User: The target is an Hpt domain-containing protein from Eubacteriales: MTLRECYETVGGSYDRVVERLGSAALVDKYIRRVPGDRSYQMLLDAMAAHREEEAFRAAHTLKGFCLTLGLDDLASSAGELTEALRHGRTPEADGLLRKVTADYERTVRAIAQLPARKESAGHI
The starting binder is a nanobody, numbered sequentially along its chain: QVQLVESGGGLVQVGGSLRLSCVVSGSTFDTAIVGWYRQAPGKRREMVADIDLDGIADYAGSVKGRFTISRDNAKKTSYLQMNNVKPEDTGVYYCRLVAEGKYWGQGTQVTVSS

Co-folded model of the target and the binder:
Amino acid sequence: MTLRECYETVGGSYDRVVERLGSAALVDKYIRRVPGDRSYQMLLDAMAAHREEEAFRAAHTLKGFCLTLGLDDLASSAGELTEALRHGRTPEADGLLRKVTADYERTVRAIAQLPARKESAGHI
Amino acid sequence: QVQLVESGGGLVQVGGSLRLSCVVSGSTFDTAIVGWYRQAPGKRREMVADIDLDGIADYAGSVKGRFTISRDNAKKTSYLQMNNVKPEDTGVYYCRLVAEGKYWGQGTQVTVSS
């Protein structure tokens, strides 16, 4: 799977994100950090603990992170969940969390299919 | 509207230290990637350091071990601590914010003198 194909899977624009971040190498560097980003796990934990303000903040952070990296499907679902949490947990929030989880899992699975980053050849 | 204002530039002696600040207004700081770039006369603007929302920093090889990037989300501010400066560190330093778009500050001059 190429970086461009990965962006097709996540509903984003590869060309737009390369322009925004400055190069394909920078896009490749940052997209591989997505599985390690704390916002998703913080969202899951806060939702399970019924910590509604923390859940809202985590959803809002996840949305923003996804917008920055051009993960547009996950940005959209996280945005919907953010609105469903803004003024307290609404009945729709659990269904929207399932949508976020589906988009997140598809996103991290696509990233996991990227080839290992090329290392510099400079050994003696 | 997003605005970035760099400050803290000036004259610094070789081997000395300087701290740059970038204050962001217009409110996408918490989820943005913040970068510091520099441009010497007649050269392309080059990356010096960047930091993501989780605080993971990366550095150009030429500054690694000497410069430290940080962020304070409460103050919407990024800092670049420049230690053990060298003549080649002379240039205009720019703050860059990447969120749903890309934004640049106007820059602050750093001059390293012997």
Where do they meet?

Model: At a mostly helical site. Binder CDR1 lies against target Y30, T61, G64 and T68. In CDR2, D50, D52 and D58 form salt bridges with target K29 and R33, while CDR3 meets target E19, R20 and L21. All structures and outcomes here are computed, with no experiment behind them. Each design is built on and compared with the best so far, called the reference.

User: What does I33K+G101S do?

Model: It makes a far poorer predicted binder, with no reliable placement on the target. Binder I33 rests against target Y30 and T68, whereas G101 only grazes target R20. A charge may be unwelcome in the isoleucine's place, but neither change is isolated.

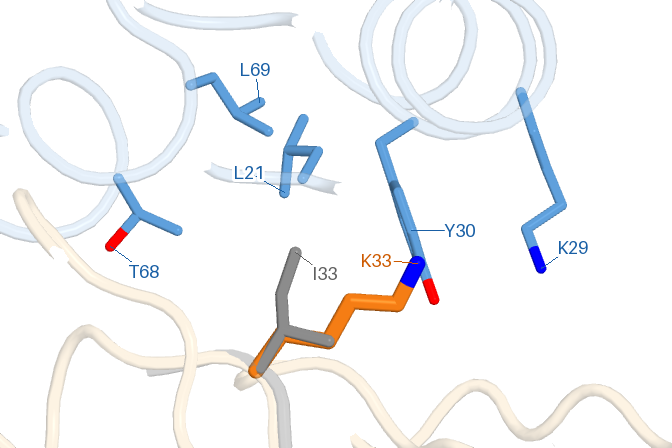
I33K overlaid on the reference pose, with the old side chain gray, the new one orange, and target L21, K29, Y30, T68 and L69 blue. Throughout, dashed lines are the polar contacts of just the one model drawn; a bond that most other predictions lack is treated as absent in the text.

User: And D52S+D58E, in CDR2?

Model: That is expected to reduce affinity. E58 keeps the salt bridges to target K29 and R33 and adds one to R117, but binder S52 loses the bridge to R33. That loss may outweigh the gain.

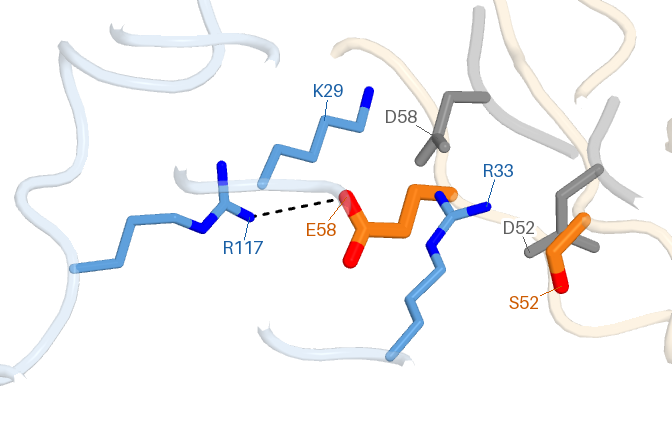
D52S+D58E with target K29, R33 and R117.

User: What about L53Q, in the same loop?

Model: It is predicted to be helpful and becomes the reference. Leucine and the more polar glutamine both lie against target F65, so the contacts do not explain the improvement.

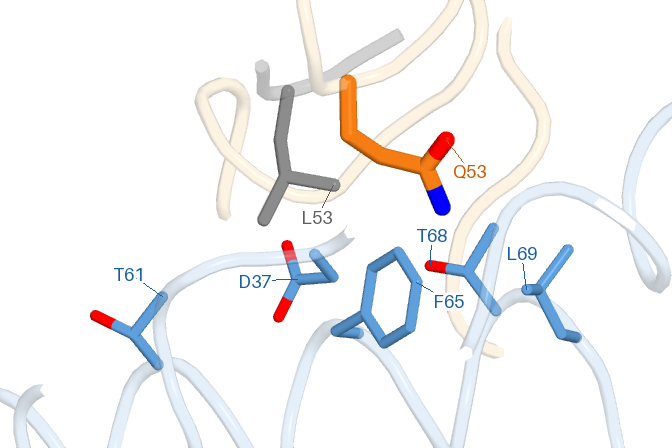
L53Q with target D37, T61, F65, T68 and L69.

User: How does A32L+I33S fare?

Model: It is predicted to be very harmful, and no dependable pose emerges. Binder A32, which only brushes target T68, gains bulk, while I33 becomes small and polar. Losing the hydrophobic contact with target Y30 and T68 is a plausible cause, though L32 may contribute.

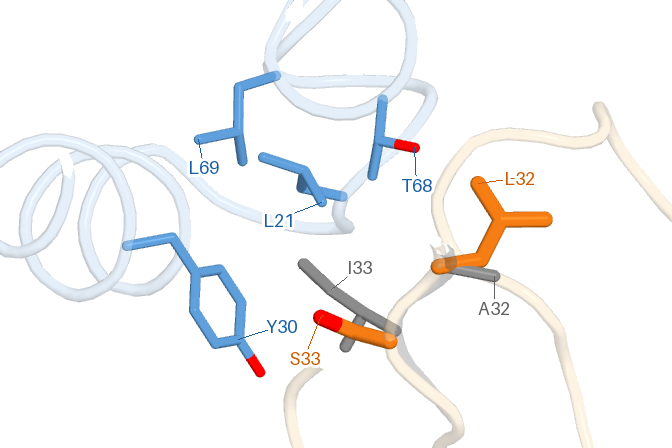
A32L+I33S overlaid on the reference pose, with target L21, Y30, T68 and L69.

User: What happens with D58S+E100D?

Model: The design is a poorer predicted binder. Neutral S58 offers target K29 and R33 hydrogen bonds in place of salt bridges. In CDR3, D100 loses E100's backbone hydrogen bond to target R20. Either could matter.

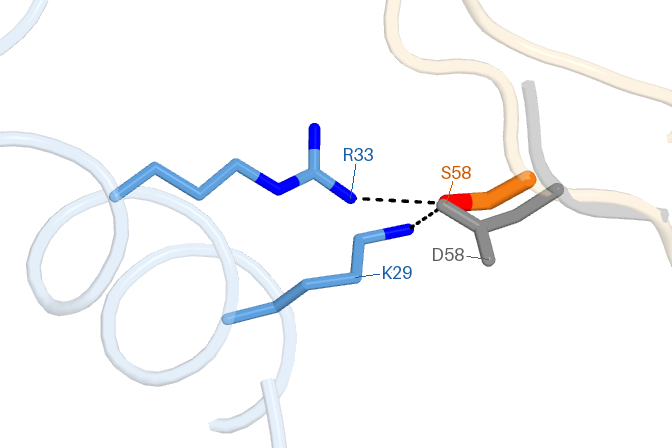
D58S with target K29 and R33.

User: And D54R+A99S+K102S?

Model: This is expected to enhance affinity, and all three changes carry forward. Binder D54 sits near the like charge of target D37, so arginine, which lies against target G36, probably relieves repulsion. Binder Q53 now hydrogen-bonds to D37, and framework M47 meets target L26 and I124. In CDR3, position 99 stays peripheral, while S102 still contacts target R20 but gives up lysine's salt bridge and hydrogen bond to E19. No single change can take the credit.

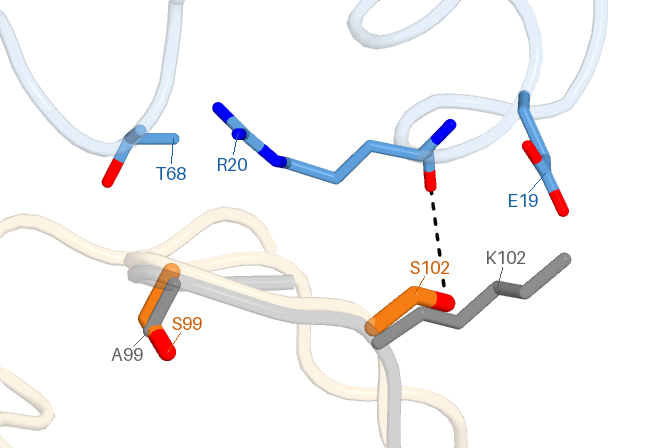
A99S+K102S with target E19, R20 and T68.

User: What does R96L do in CDR3?

Model: It is predicted to be harmful. Arginine donates hydrogen bonds to the backbone of target R20 and L21, which a leucine side chain cannot do. Binder M47 also loses its contacts. New interactions from binder R54 to target G36 and binder E100 to target L67 apparently do not compensate.

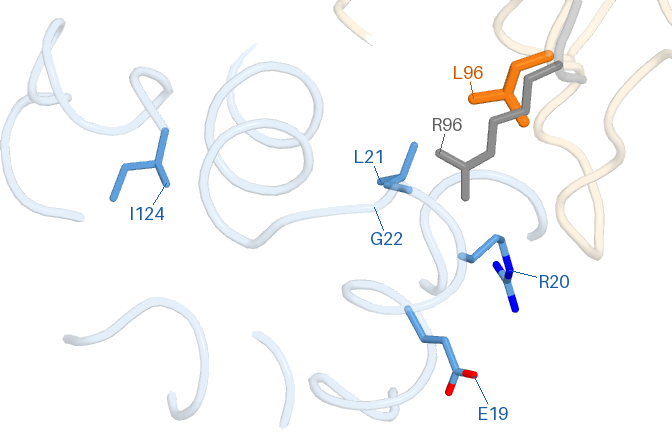
R96L with target E19, R20, L21, G22 and I124.

User: How about D50N+S99Y+G101A?

Model: Affinity is expected to fall. N50 loses the salt bridge to target K29 and the hydrogen bond to Y30, and binder M47 disengages. This may outweigh Y99's new contacts with target G64 and L67. Binder position 101 remains marginal.

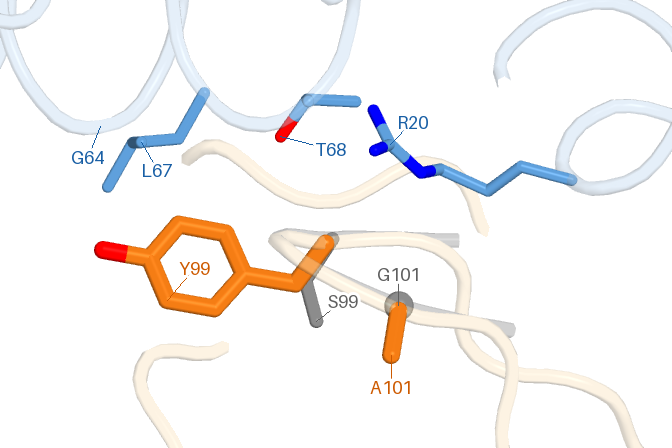
S99Y+G101A with target R20, G64, L67 and T68.

User: What about I33F?

Model: It is predicted to be harmless but no real gain, so the reference keeps I33. The ring retains target Y30 and T68 and also reaches F65 and L69. This spot seems to accept a larger hydrophobic group without rewarding the extra contact.

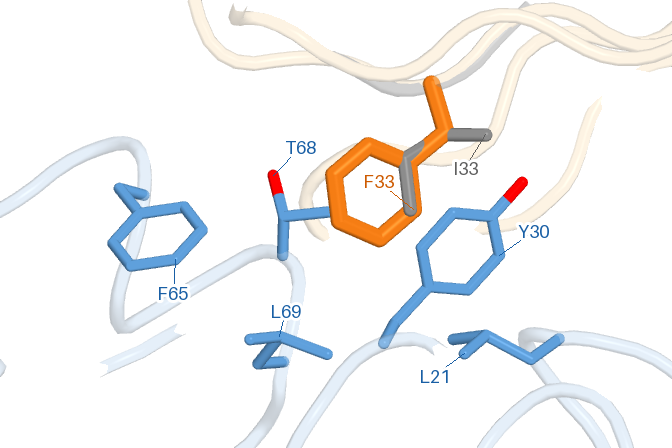
I33F with target L21, Y30, F65, T68 and L69.

User: And Q53W+V98N?

Model: This is a better predicted binder and the new reference. W53 spreads across target R33, V34, F65 and L69 while keeping the hydrogen bond to D37, as suits a broad ring with an NH donor. Binder R54 gains contact with D37 and a hydrogen bond to the target's R33 backbone. N98 keeps target L21 but loses R20, and binder R96 loses its bond to L21. Tryptophan looks the likelier contributor, though the changes come together.

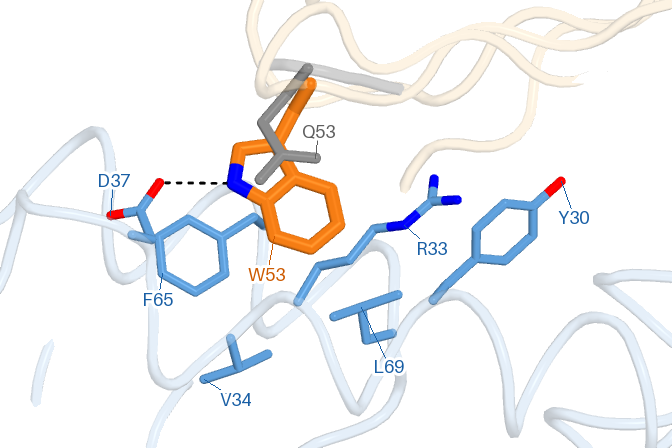
Q53W with target Y30, R33, V34, D37, F65 and L69.

User: What does W53L do from there?

Model: It is expected to reduce affinity sharply. Leucine retains only target F65, and binder R54 loses its hold on target R33 and D37. This single change shows that W53 matters in the model, probably by combining wide hydrophobic coverage with a hydrogen bond that leucine cannot supply.

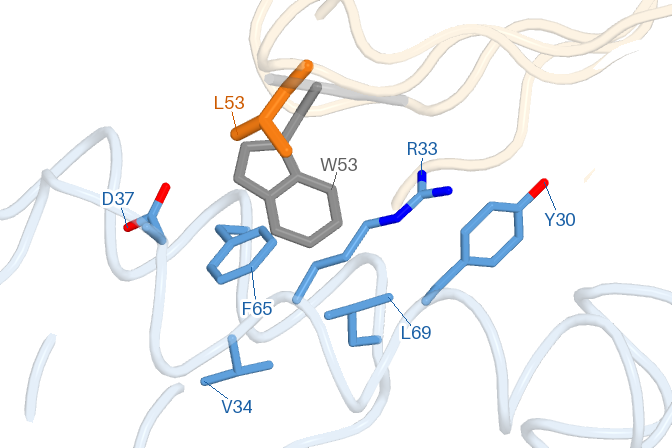
W53L with target Y30, R33, V34, D37, F65 and L69.

User: How does T31V+R54K+R96P fare?

Model: It gives a far poorer predicted binder, and the pose shifts. V31 loses threonine's contacts with target T61, G64, F65 and T68, K54 only skims target G36 and D37, and P96 loses the hydrogen bond to target R20. Proline may also distort the base of CDR3, but with all three loops altered, the cause is unresolved.

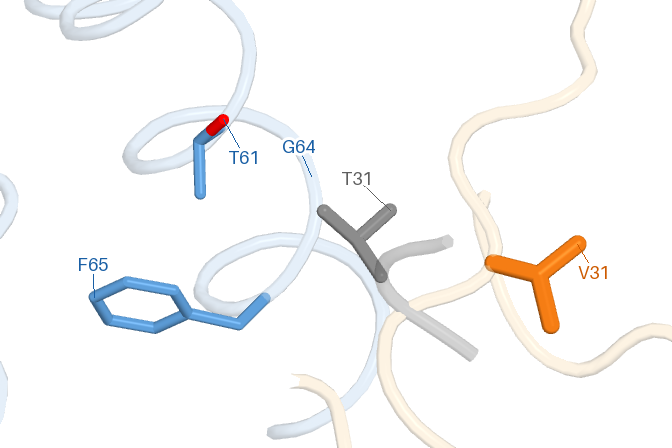
T31V with target T61, G64 and F65.

User: And R54Q+D58I?

Model: The pair is predicted to be very harmful. I58 touches target K29 and Y30 but cannot form salt bridges with K29 and R33, and binder D50 loses its bridge too. Q54 stays against target D37 without arginine's bond to the R33 backbone. Leaving the target's positive charges short of partners is probably costly.

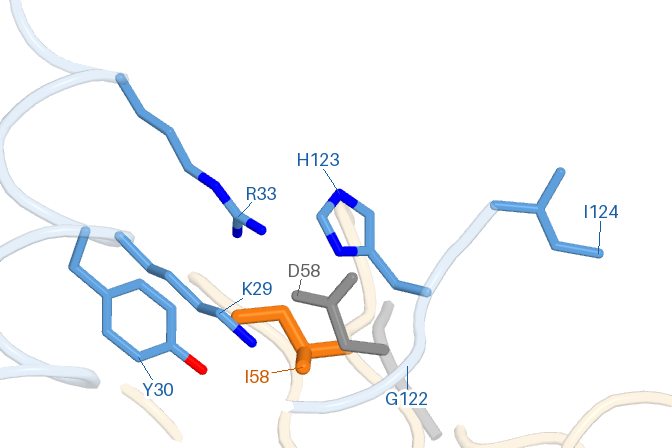
D58I with target K29, Y30, R33, G122, H123 and I124.

User: What about T31W, in CDR1?

Model: It is expected to reduce affinity. Tryptophan keeps threonine's contacts and adds target H60, but binder E100 loses its backbone hydrogen bond to target R20. The bulk may disturb how CDR3 sits.

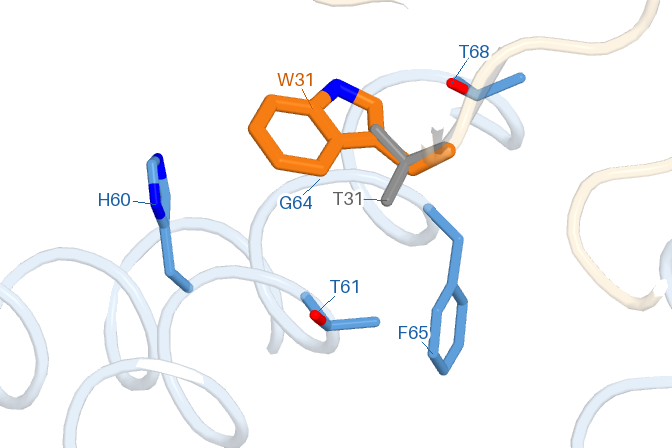
T31W with target H60, T61, G64, F65 and T68.

User: What happens with Y59Q, in CDR2?

Model: Predicted binding is about the same, and the reference keeps Y59. Both side chains only brush the target's tail around H123 and I124, which probably explains the tolerance.

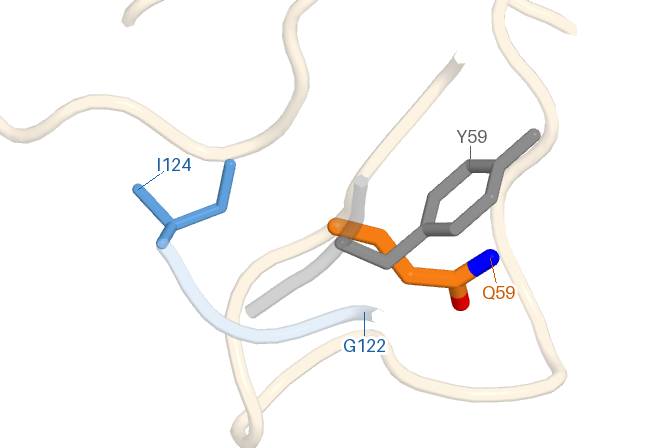
Y59Q with target G122 and I124.

User: And D50E+Y59Q+R96T?

Model: That is a poorer predicted binder. E50 keeps the hydrogen bond to target Y30 but, despite its charge, loses the salt bridge to K29, suggesting that length matters. T96 loses the bond to the target's R20 backbone. Since Y59Q alone is neutral, the other two changes are the likelier causes.

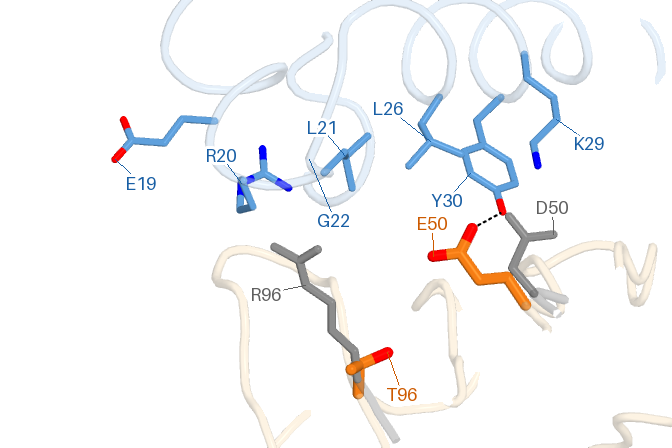
D50E+R96T with target R20, L21, L26, K29 and Y30.

User: How about D50F+R96Y?

Model: A large drop in affinity is expected. F50 leans on target L26 instead of bonding to K29 and Y30, and Y96 hardly reaches target R20 and L21. Although binder N98 gains hydrogen bonds to R20, the rings seem poor substitutes for the two charged side chains.

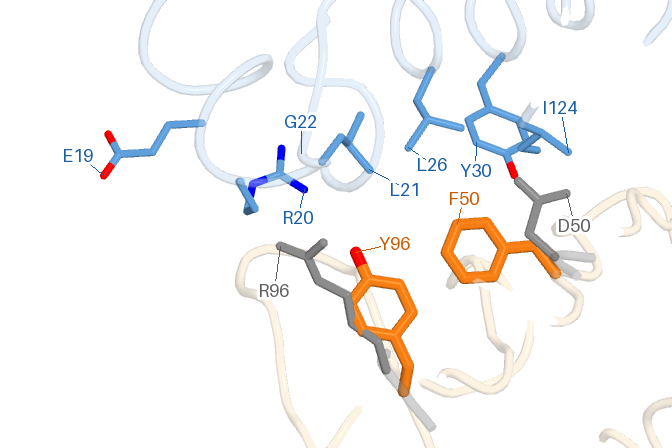
D50F+R96Y with target R20, L21, L26 and Y30.

User: What does D50E+D58R+G101R do?

Model: It is predicted to be very harmful. E50 again lacks the bridge to target K29. R58 loses the bridges to target K29 and R33 and lies against L26, plausibly repelled by their positive charges. Binder R101 adds little contact, while W53 and R54 lose target V34 and G36, respectively.

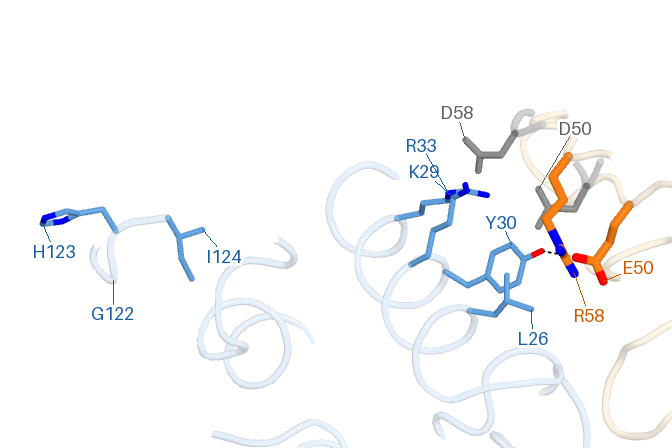
D50E+D58R with target L26, K29, Y30 and R33.

User: Which design is best overall?

Model: The one carrying L53W+D54R+V98N+A99S+K102S, a far better predicted binder than the start, with a confidently modelled interface: QVQLVESGGGLVQVGGSLRLSCVVSGSTFDTAIVGWYRQAPGKRREMVADIDWRGIADYAGSVKGRFTISRDNAKKTSYLQMNNVKPEDTGVYYCRLNSEGSYWGQGTQVTVSS

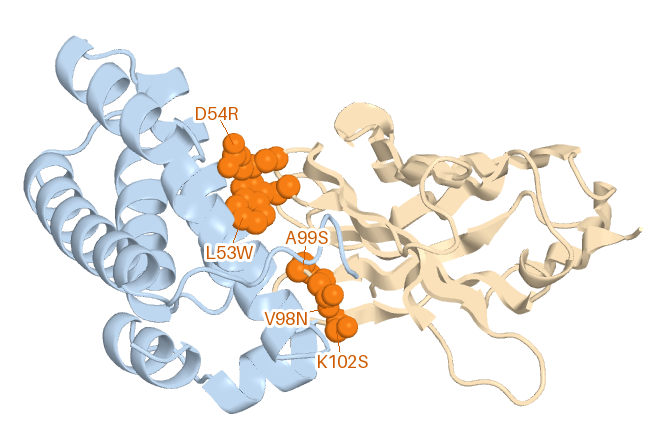
The whole final complex, with the target pale blue, the binder pale orange and side chains that differ from the start as orange spheres.

User: What does this target want from a binder?

Model: The predictions favor aspartates at binder positions 50, 52 and 58, facing target K29 and R33, and tryptophan at 53 to cover target V34, F65 and L69 while bonding to D37. They favor arginine at binder 96 for the target backbone at R20, compact threonine at 31, and isoleucine or phenylalanine at 33. Arginine at binder 54 appears to suit target G36 and D37, although that preference, like those for the aspartates, is inferred from combined changes.

They disfavor removing or reversing the binder's acidic cluster, replacing W53 or R96 with leucine, and probably placing a polar residue at binder 33. Extra contact alone does not reliably improve predicted binding, especially when it comes at the cost of a salt bridge or backbone hydrogen bond.